The target was a cupin from Pandoraea, possibly one domain of a larger protein. Its site was a surface of strands and loops, edged by a short helix, that mixed hydrophobic and charged side chains.

Target sequence: MTASSTPSLITFAPAQAGEAIFDHPAEARRVSGNPQRVTRPFYTDALGEFDCGEWTCEPGAWCIAFGPHRQEYFSIIEGRIRISDLEGNASEFGPGDACVIPAGFEGVFEVVEPVRKHFVMFERKAT

Starting nanobody sequence: QVQLVESGGGLVQAGGSLRLSCAASGRNSSPLRMGWFRQAPGKEREFVAAIREIGSSTYYADSVKGRFTISRDNAKNTVYLQMNSLKPEDTAVYYCAAWGFWDDIFSPDDVDYWGQGTQVTVSS

Here is the predicted structure of the unmutated complex.
Amino acid sequence: MTASSTPSLITFAPAQAGEAIFDHPAEARRVSGNPQRVTRPFYTDALGEFDCGEWTCEPGAWCIAFGPHRQEYFSIIEGRIRISDLEGNASEFGPGDACVIPAGFEGVFEVVEPVRKHFVMFERKAT
Amino acid sequence: QVQLVESGGGLVQAGGSLRLSCAASGRNSSPLRMGWFRQAPGKEREFVAAIREIGSSTYYADSVKGRFTISRDNAKNTVYLQMNSLKPEDTAVYYCAAWGFWDDIFSPDDVDYWGQGTQVTVSS
Repeated sequence: MTASSTPSLITFAPAQAGEAIFDHPAEARRVSGNPQRVTRPFYTDALGEFDCGEWTCEPGAWCIAFGPHRQEYFSIIEGRIRISDLEGNASEFGPGDACVIPAGFEGVFEVVEPVRKHFVMFERKAT
Repeated sequence: QVQLVESGGGLVQAGGSLRLSCAASGRNSSPLRMGWFRQAPGKEREFVAAIREIGSSTYYADSVKGRFTISRDNAKNTVYLQMNSLKPEDTAVYYCAAWGFWDDIFSPDDVDYWGQGTQVTVSS
């Protein structure tokens, strides 16, 4: 027996963060440096399709390629990044800026100044 | 740098079972999103299964759903693939794969680290 209830809000308070995930860009995709990335997840839905959290990264650059099922929203809290597409068009984002990386996007993600961002990643479960 | 070592492959009759293991070692090797791809002769590597670095979310190719189960032991930094009801079309080299949180799990081009592969052969 369970009582029906409305779920609680999940805030980005440090006590609500999940275990930090440390990584680096794969060597084959690196453009410059070998920056450490840290992901602090705050919420993942039951199907593992919707992830929210905080991310930090040291300066460096690597290639990204989003598949047809993945999209990301982010906003920059601190630092500065530059994202360029395969045609060389680039956009920079600093504190207060936001962006969507849509499904199918390919390009280069560059951290220009040590960055902290809040992100939402949606990845539809495979069919 | 992360190193992945597979074990548990071999020859098995159709309808049989095998359990593959993949141990991860190296700096910042856990937690990682980990899983398995396979490659049959003359075919491209194809996704088999993956398990999230957080929580218990798992993903399976349609061809293996209900027959294969992926699991992990975080204390040993090891993932397992329990393969039941094996069919001859499951014959392939099985590769352990590891991704960062941000990588696409369905594309072999997005895999950060590969194991050396272990042969699974299912005889009819």

Numbering ran sequentially along each chain, not by an antibody scheme. Nothing was measured: all structures and binding effects were computational predictions.

At the start, F101 and W102 in the binder's CDR3 lay against target residues including T39, F119 and M121, while R52 in CDR2 formed a salt bridge with the target's D51. Each mutant carried swaps in the binder and was compared with the template, the best design up to then.

Versus the starting template, the D103E mutant was predicted to be about as good a binder. In CDR3, D103 had made a backbone hydrogen bond to the target's R70; the longer glutamate instead formed a salt bridge with the target's R37. The exchange seemed roughly even, and the template stayed.

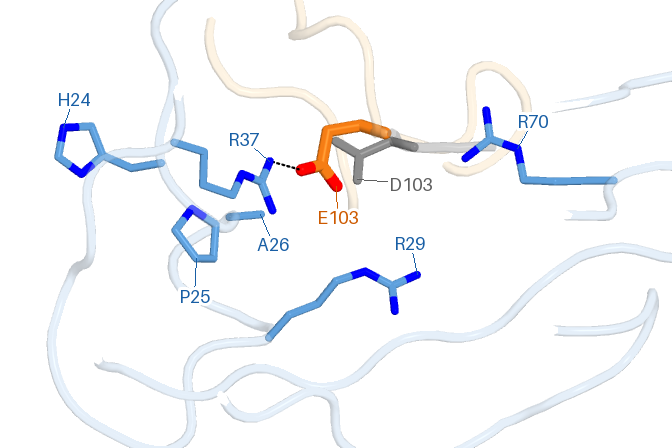
D103E near the target's R37 and R70, with the old side chain gray, the new one orange and target residues blue. Only one of the repeated predictions is pictured each time, with dashes for its possible hydrogen bonds; the description keeps to bonds found in a majority of the models.

The predicted effect of R52E+D103G+D110H on affinity was strongly detrimental. No reliable complex emerged, and the swaps were dropped. R52E put an acid where the target's acidic D51 had found a partner, a plausible cause. However, the mutant also altered D103, which had bonded to the target's R70, and D110, which had grazed its R29.

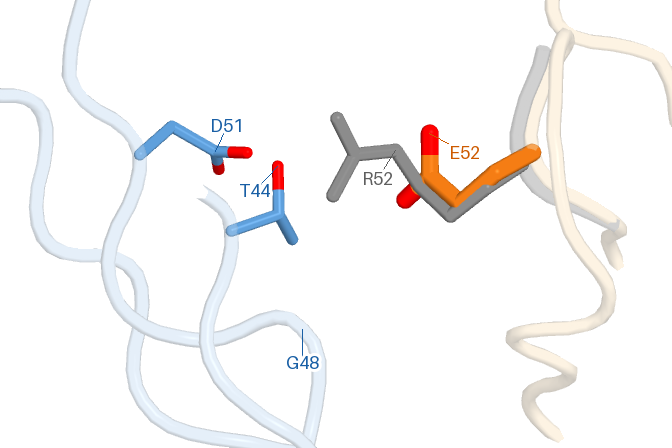
R52E, overlaid on the template's pose, with the target's T44, G48 and D51.

S57R+D103L appeared very detrimental to predicted binding. It could not be placed with confidence and was discarded. In CDR2, S57 had brushed the target's A46–G48 loop, where arginine may have fitted poorly, while leucine at 103 brought a nonpolar group near target arginines.

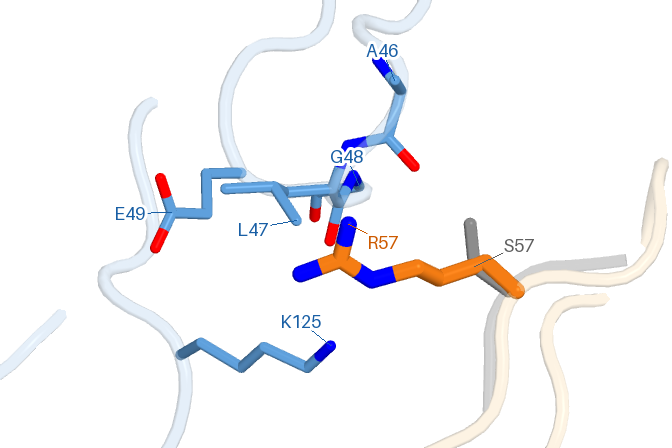
S57R, overlaid on the template's pose, beside the target's A46, L47 and G48.

With N28D+T58D+D103L, modelled binding weakened sharply. The pose was again uncertain, and nothing was kept. N28 in CDR1 had lacked a steady contact, and T58 in CDR2 had only grazed the target's K125. The recurrence of D103L suggested that an acid mattered at 103, though leucine was never tested alone.

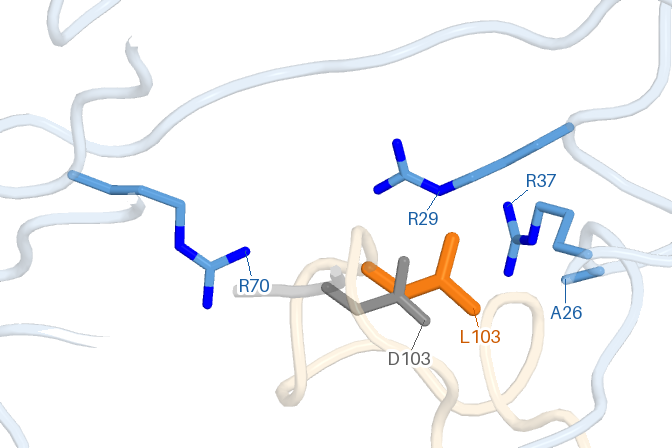
D103L with the target's R29, R37 and R70.

For predicted binding, R33A+F106K was very harmful. In CDR1, R33 had sat near the like-charged R70 of the target, and F106 in CDR3 had no steady partner. Those contacts did not explain the result, and the discarded mutant gave no trustworthy pose.

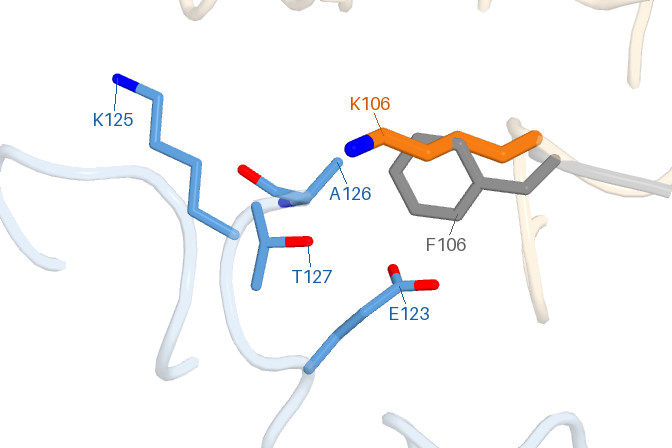
F106K, overlaid on the template's pose, with the target's E123 and K125.

The computed outlook for N28D+R52Q was strongly negative. This mutant also lacked a dependable pose and was set aside. Neutral glutamine could not reproduce the salt bridge to the target's D51, which made R52Q the likelier cause, although N28D was not ruled out.

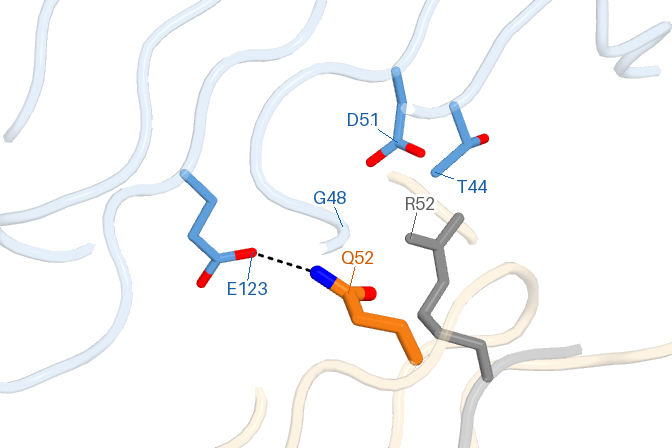
R52Q with the target's G48, D51 and E123.

Versus the template, S57I+D109L was predicted to be the stronger binder. Where serine had only skimmed the target's loop, I57 settled against G48, and the binder's I54 gained contact with the target's T44. A branched hydrophobic side chain plausibly suited this loop. Position 109 in CDR3 had no steady contact before or after, but its share was not isolated. This mutant became the template.

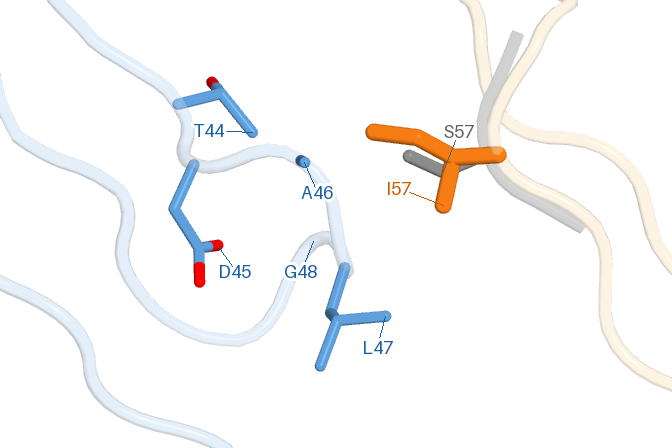
S57I beside the target's T44–G48 stretch.

The expected effect of N28T+E53L on affinity was detrimental. Position 28 remained unengaged, and L53 in CDR2 lost glutamate's light touch on the target's I21. The binder's R33 gained a salt bridge to the target's E123, but its S30 lost a hydrogen bond to the target's F22 backbone, and its I54 left T44. The template stayed.

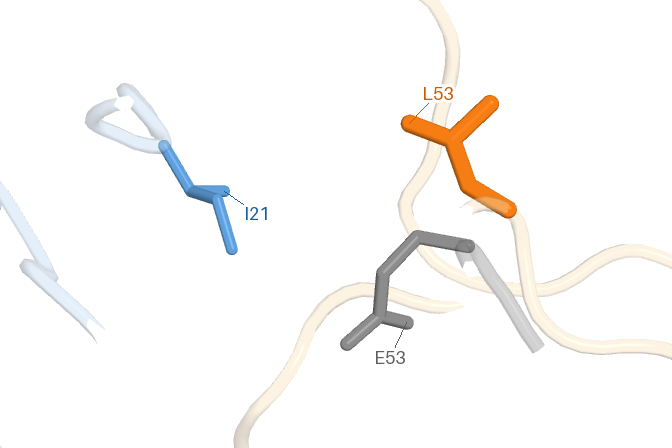
E53L with the target's I21.

I54N+W102K appeared highly detrimental to modelled binding. No credible pose remained, and both swaps were dropped. I54 had rested on the target's T44, while W102 had hydrogen-bonded to the target's T39 and R70 and lain against its W55, E72, F119 and M121. Lysine brought positive charge to a partly hydrophobic patch beside an arginine, and asparagine made position 54 polar; either could have hurt.

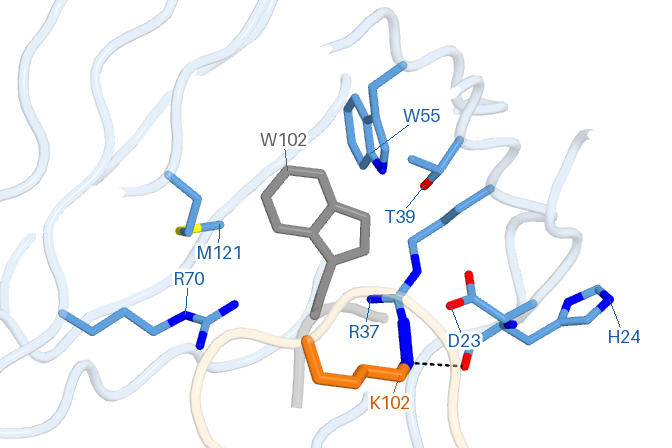
W102K with the target's T39, W55, R70 and M121.

With R33E+R52I+G100F, predicted binding fell steeply. The pose could not be trusted, and the template stayed. Acid at 33 might have suited the target's R70, but R52I removed the charge facing its D51. G100F also added bulk where CDR3 had just brushed the target's D23.

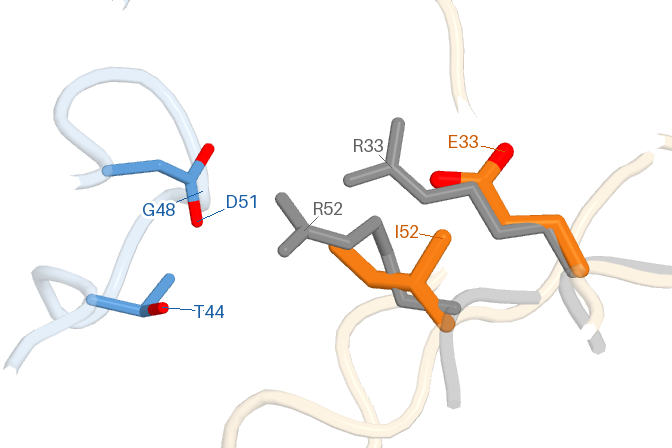
R52I+R33E, overlaid on the template's pose, with the target's T44, G48 and D51.

For predicted binding, S29N was essentially inconsequential. This CDR1 serine had only grazed the target's E19, and asparagine found no steady partner. Little seemed at stake there, and the swap was not kept.

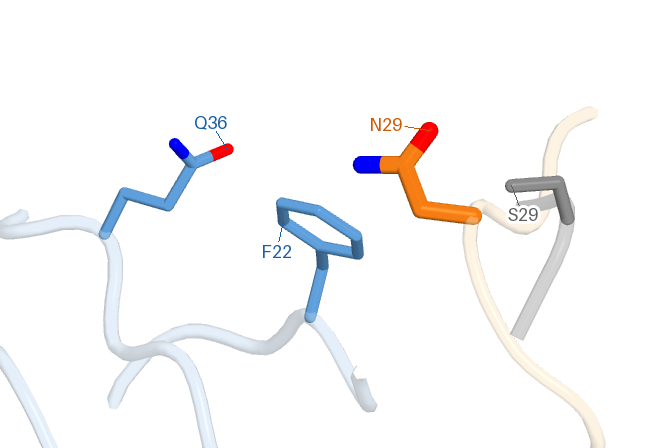
S29N with the target's F22 and Q36.

The computed outlook for E53I was negative. Isoleucine lost the faint contact with the target's I21, the pose shifted, and the binder's S30 again lost its bond to the target's F22. Together with the E53L mutant, this suggested that aliphatic side chains suited position 53 poorly. The template stayed.

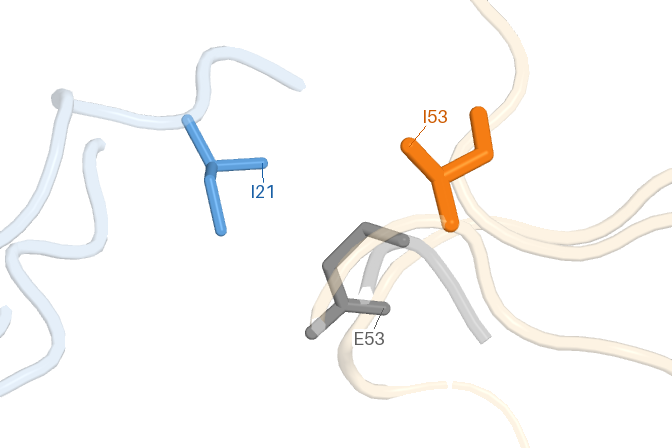
E53I with the target's I21.

Versus the template, R33K+W102G+P108E was expected to bind more strongly. K33 remained near the target's R70, and position 108 in CDR3 still had no steady contact. G102 gave up tryptophan's side-chain contacts but kept the backbone bond to R70. Meanwhile, the binder's P31 met the target's E19, I57 reached the target's L47, and D103 formed a salt bridge with the target's R37. Losing the bulky ring may have let the loops resettle, though no swap could be credited alone. All were carried forward.

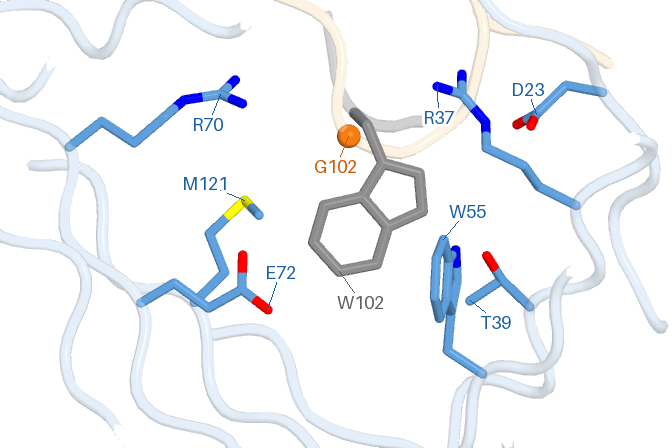
W102G with the target's T39, W55, R70 and M121.

The predicted effect of E53R+D112S on affinity was beneficial. E53 had by now rested against the target's I21; arginine instead formed a salt bridge with the target's E19, plausibly a better charge match. In CDR3, D112S traded a salt bridge to the target's R30 for faint contact with its H24 and A26. The binder's R52 gained a hydrogen bond to the target's G48 backbone and its P31 met the target's I21, while its S30 lost hold of I21 and F22. The pair entered the template.

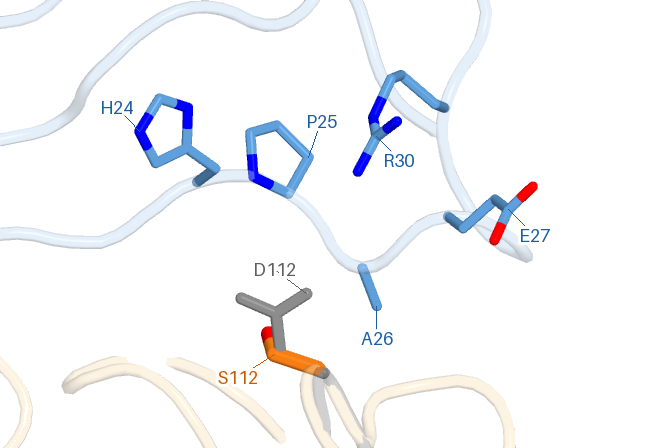
D112S with the target's H24, A26 and R30.

P31I+S56G appeared detrimental to computed binding. In CDR1, I31 touched the target's E19 as well as proline's partner I21, while position 56 in CDR2 stayed unengaged. The contacts did not explain the decline, though both swaps could have loosened their loops. Neither was kept.

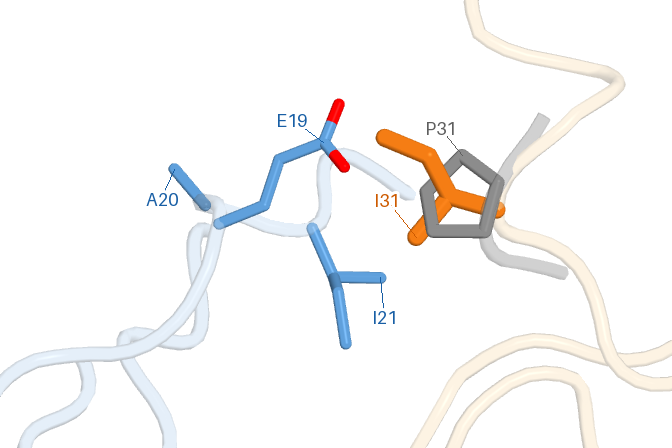
P31I with the target's E19, A20 and I21.

With L32Y, predicted binding improved. Leucine in CDR1 had only skimmed the target's F22 and D23, whereas tyrosine lay against its I21, probably offering that hydrophobic side chain a broader surface. The binder's R52 also closed on the target's G48, and its S107 hydrogen-bonded to the target's R29, although its N28 and P31 lost their contacts with F22 and I21, respectively. This became the template.

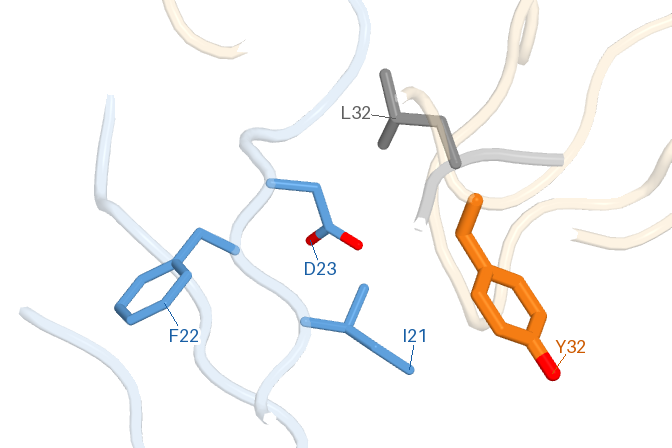
L32Y with the target's I21, F22 and D23.

For predicted binding, R53N+Y59S was very harmful. R53 had by then only brushed the target's E19–I21, and asparagine made no steady contact. In CDR2, Y59 had lain against the target's K125, which the small serine scarcely reached. Losing that aromatic support was a plausible cause, though it was not isolated, and the template stayed.

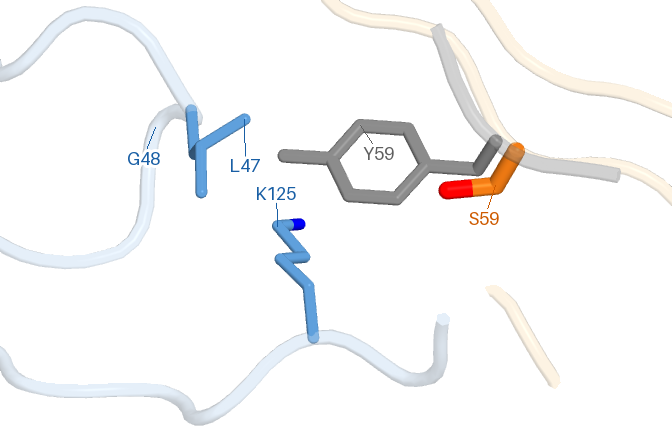
Y59S with the target's L47, G48 and K125.

The best design overall was therefore the L32Y mutant, carrying L32Y+R33K+E53R+S57I+W102G+P108E+D109L+D112S. Its interface was modelled with confidence, and it was predicted to bind far better than the start.

Final sequence: QVQLVESGGGLVQAGGSLRLSCAASGRNSSPYKMGWFRQAPGKEREFVAAIRRIGSITYYADSVKGRFTISRDNAKNTVYLQMNSLKPEDTAVYYCAAWGFGDDIFSELDVSYWGQGTQVTVSS

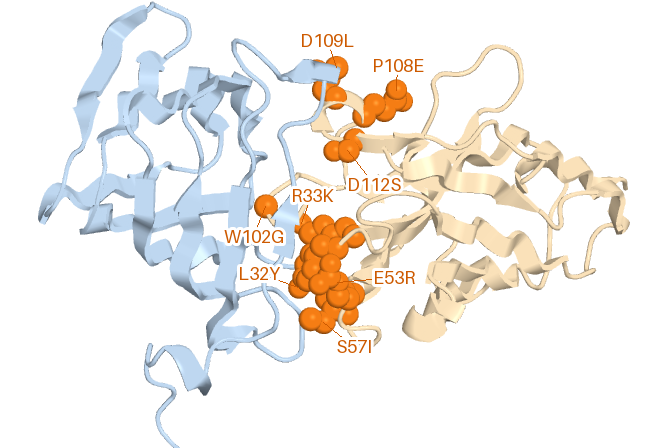
The final complex, with the target pale blue, the binder pale orange and side chains that differ from the start as orange spheres.

The predictions favored a binder with aromatic Y32 against the target's I21, aromatic Y59 along its K125, and branched I54 and I57 on its T44, L47 and G48. The binder's F101, never swapped, covered the target's I21, T39, D51 and F119. Position 102 needed no large side chain, since glycine kept the backbone bond to the target's R70.

The favored charges were the binder's R52 facing the target's D51 and an acid at 103 facing its R37. The binder's S107, L109 and D110 engaged the target's helix around R29, and arginine at 53 came with a predicted gain. The predictions argued against aliphatic residues at 53 and, more tentatively because the swaps came in groups, against removing the charge at 33, 52 or 103, putting arginine at 57 or lysine at 102, making 54 polar, or shrinking Y59.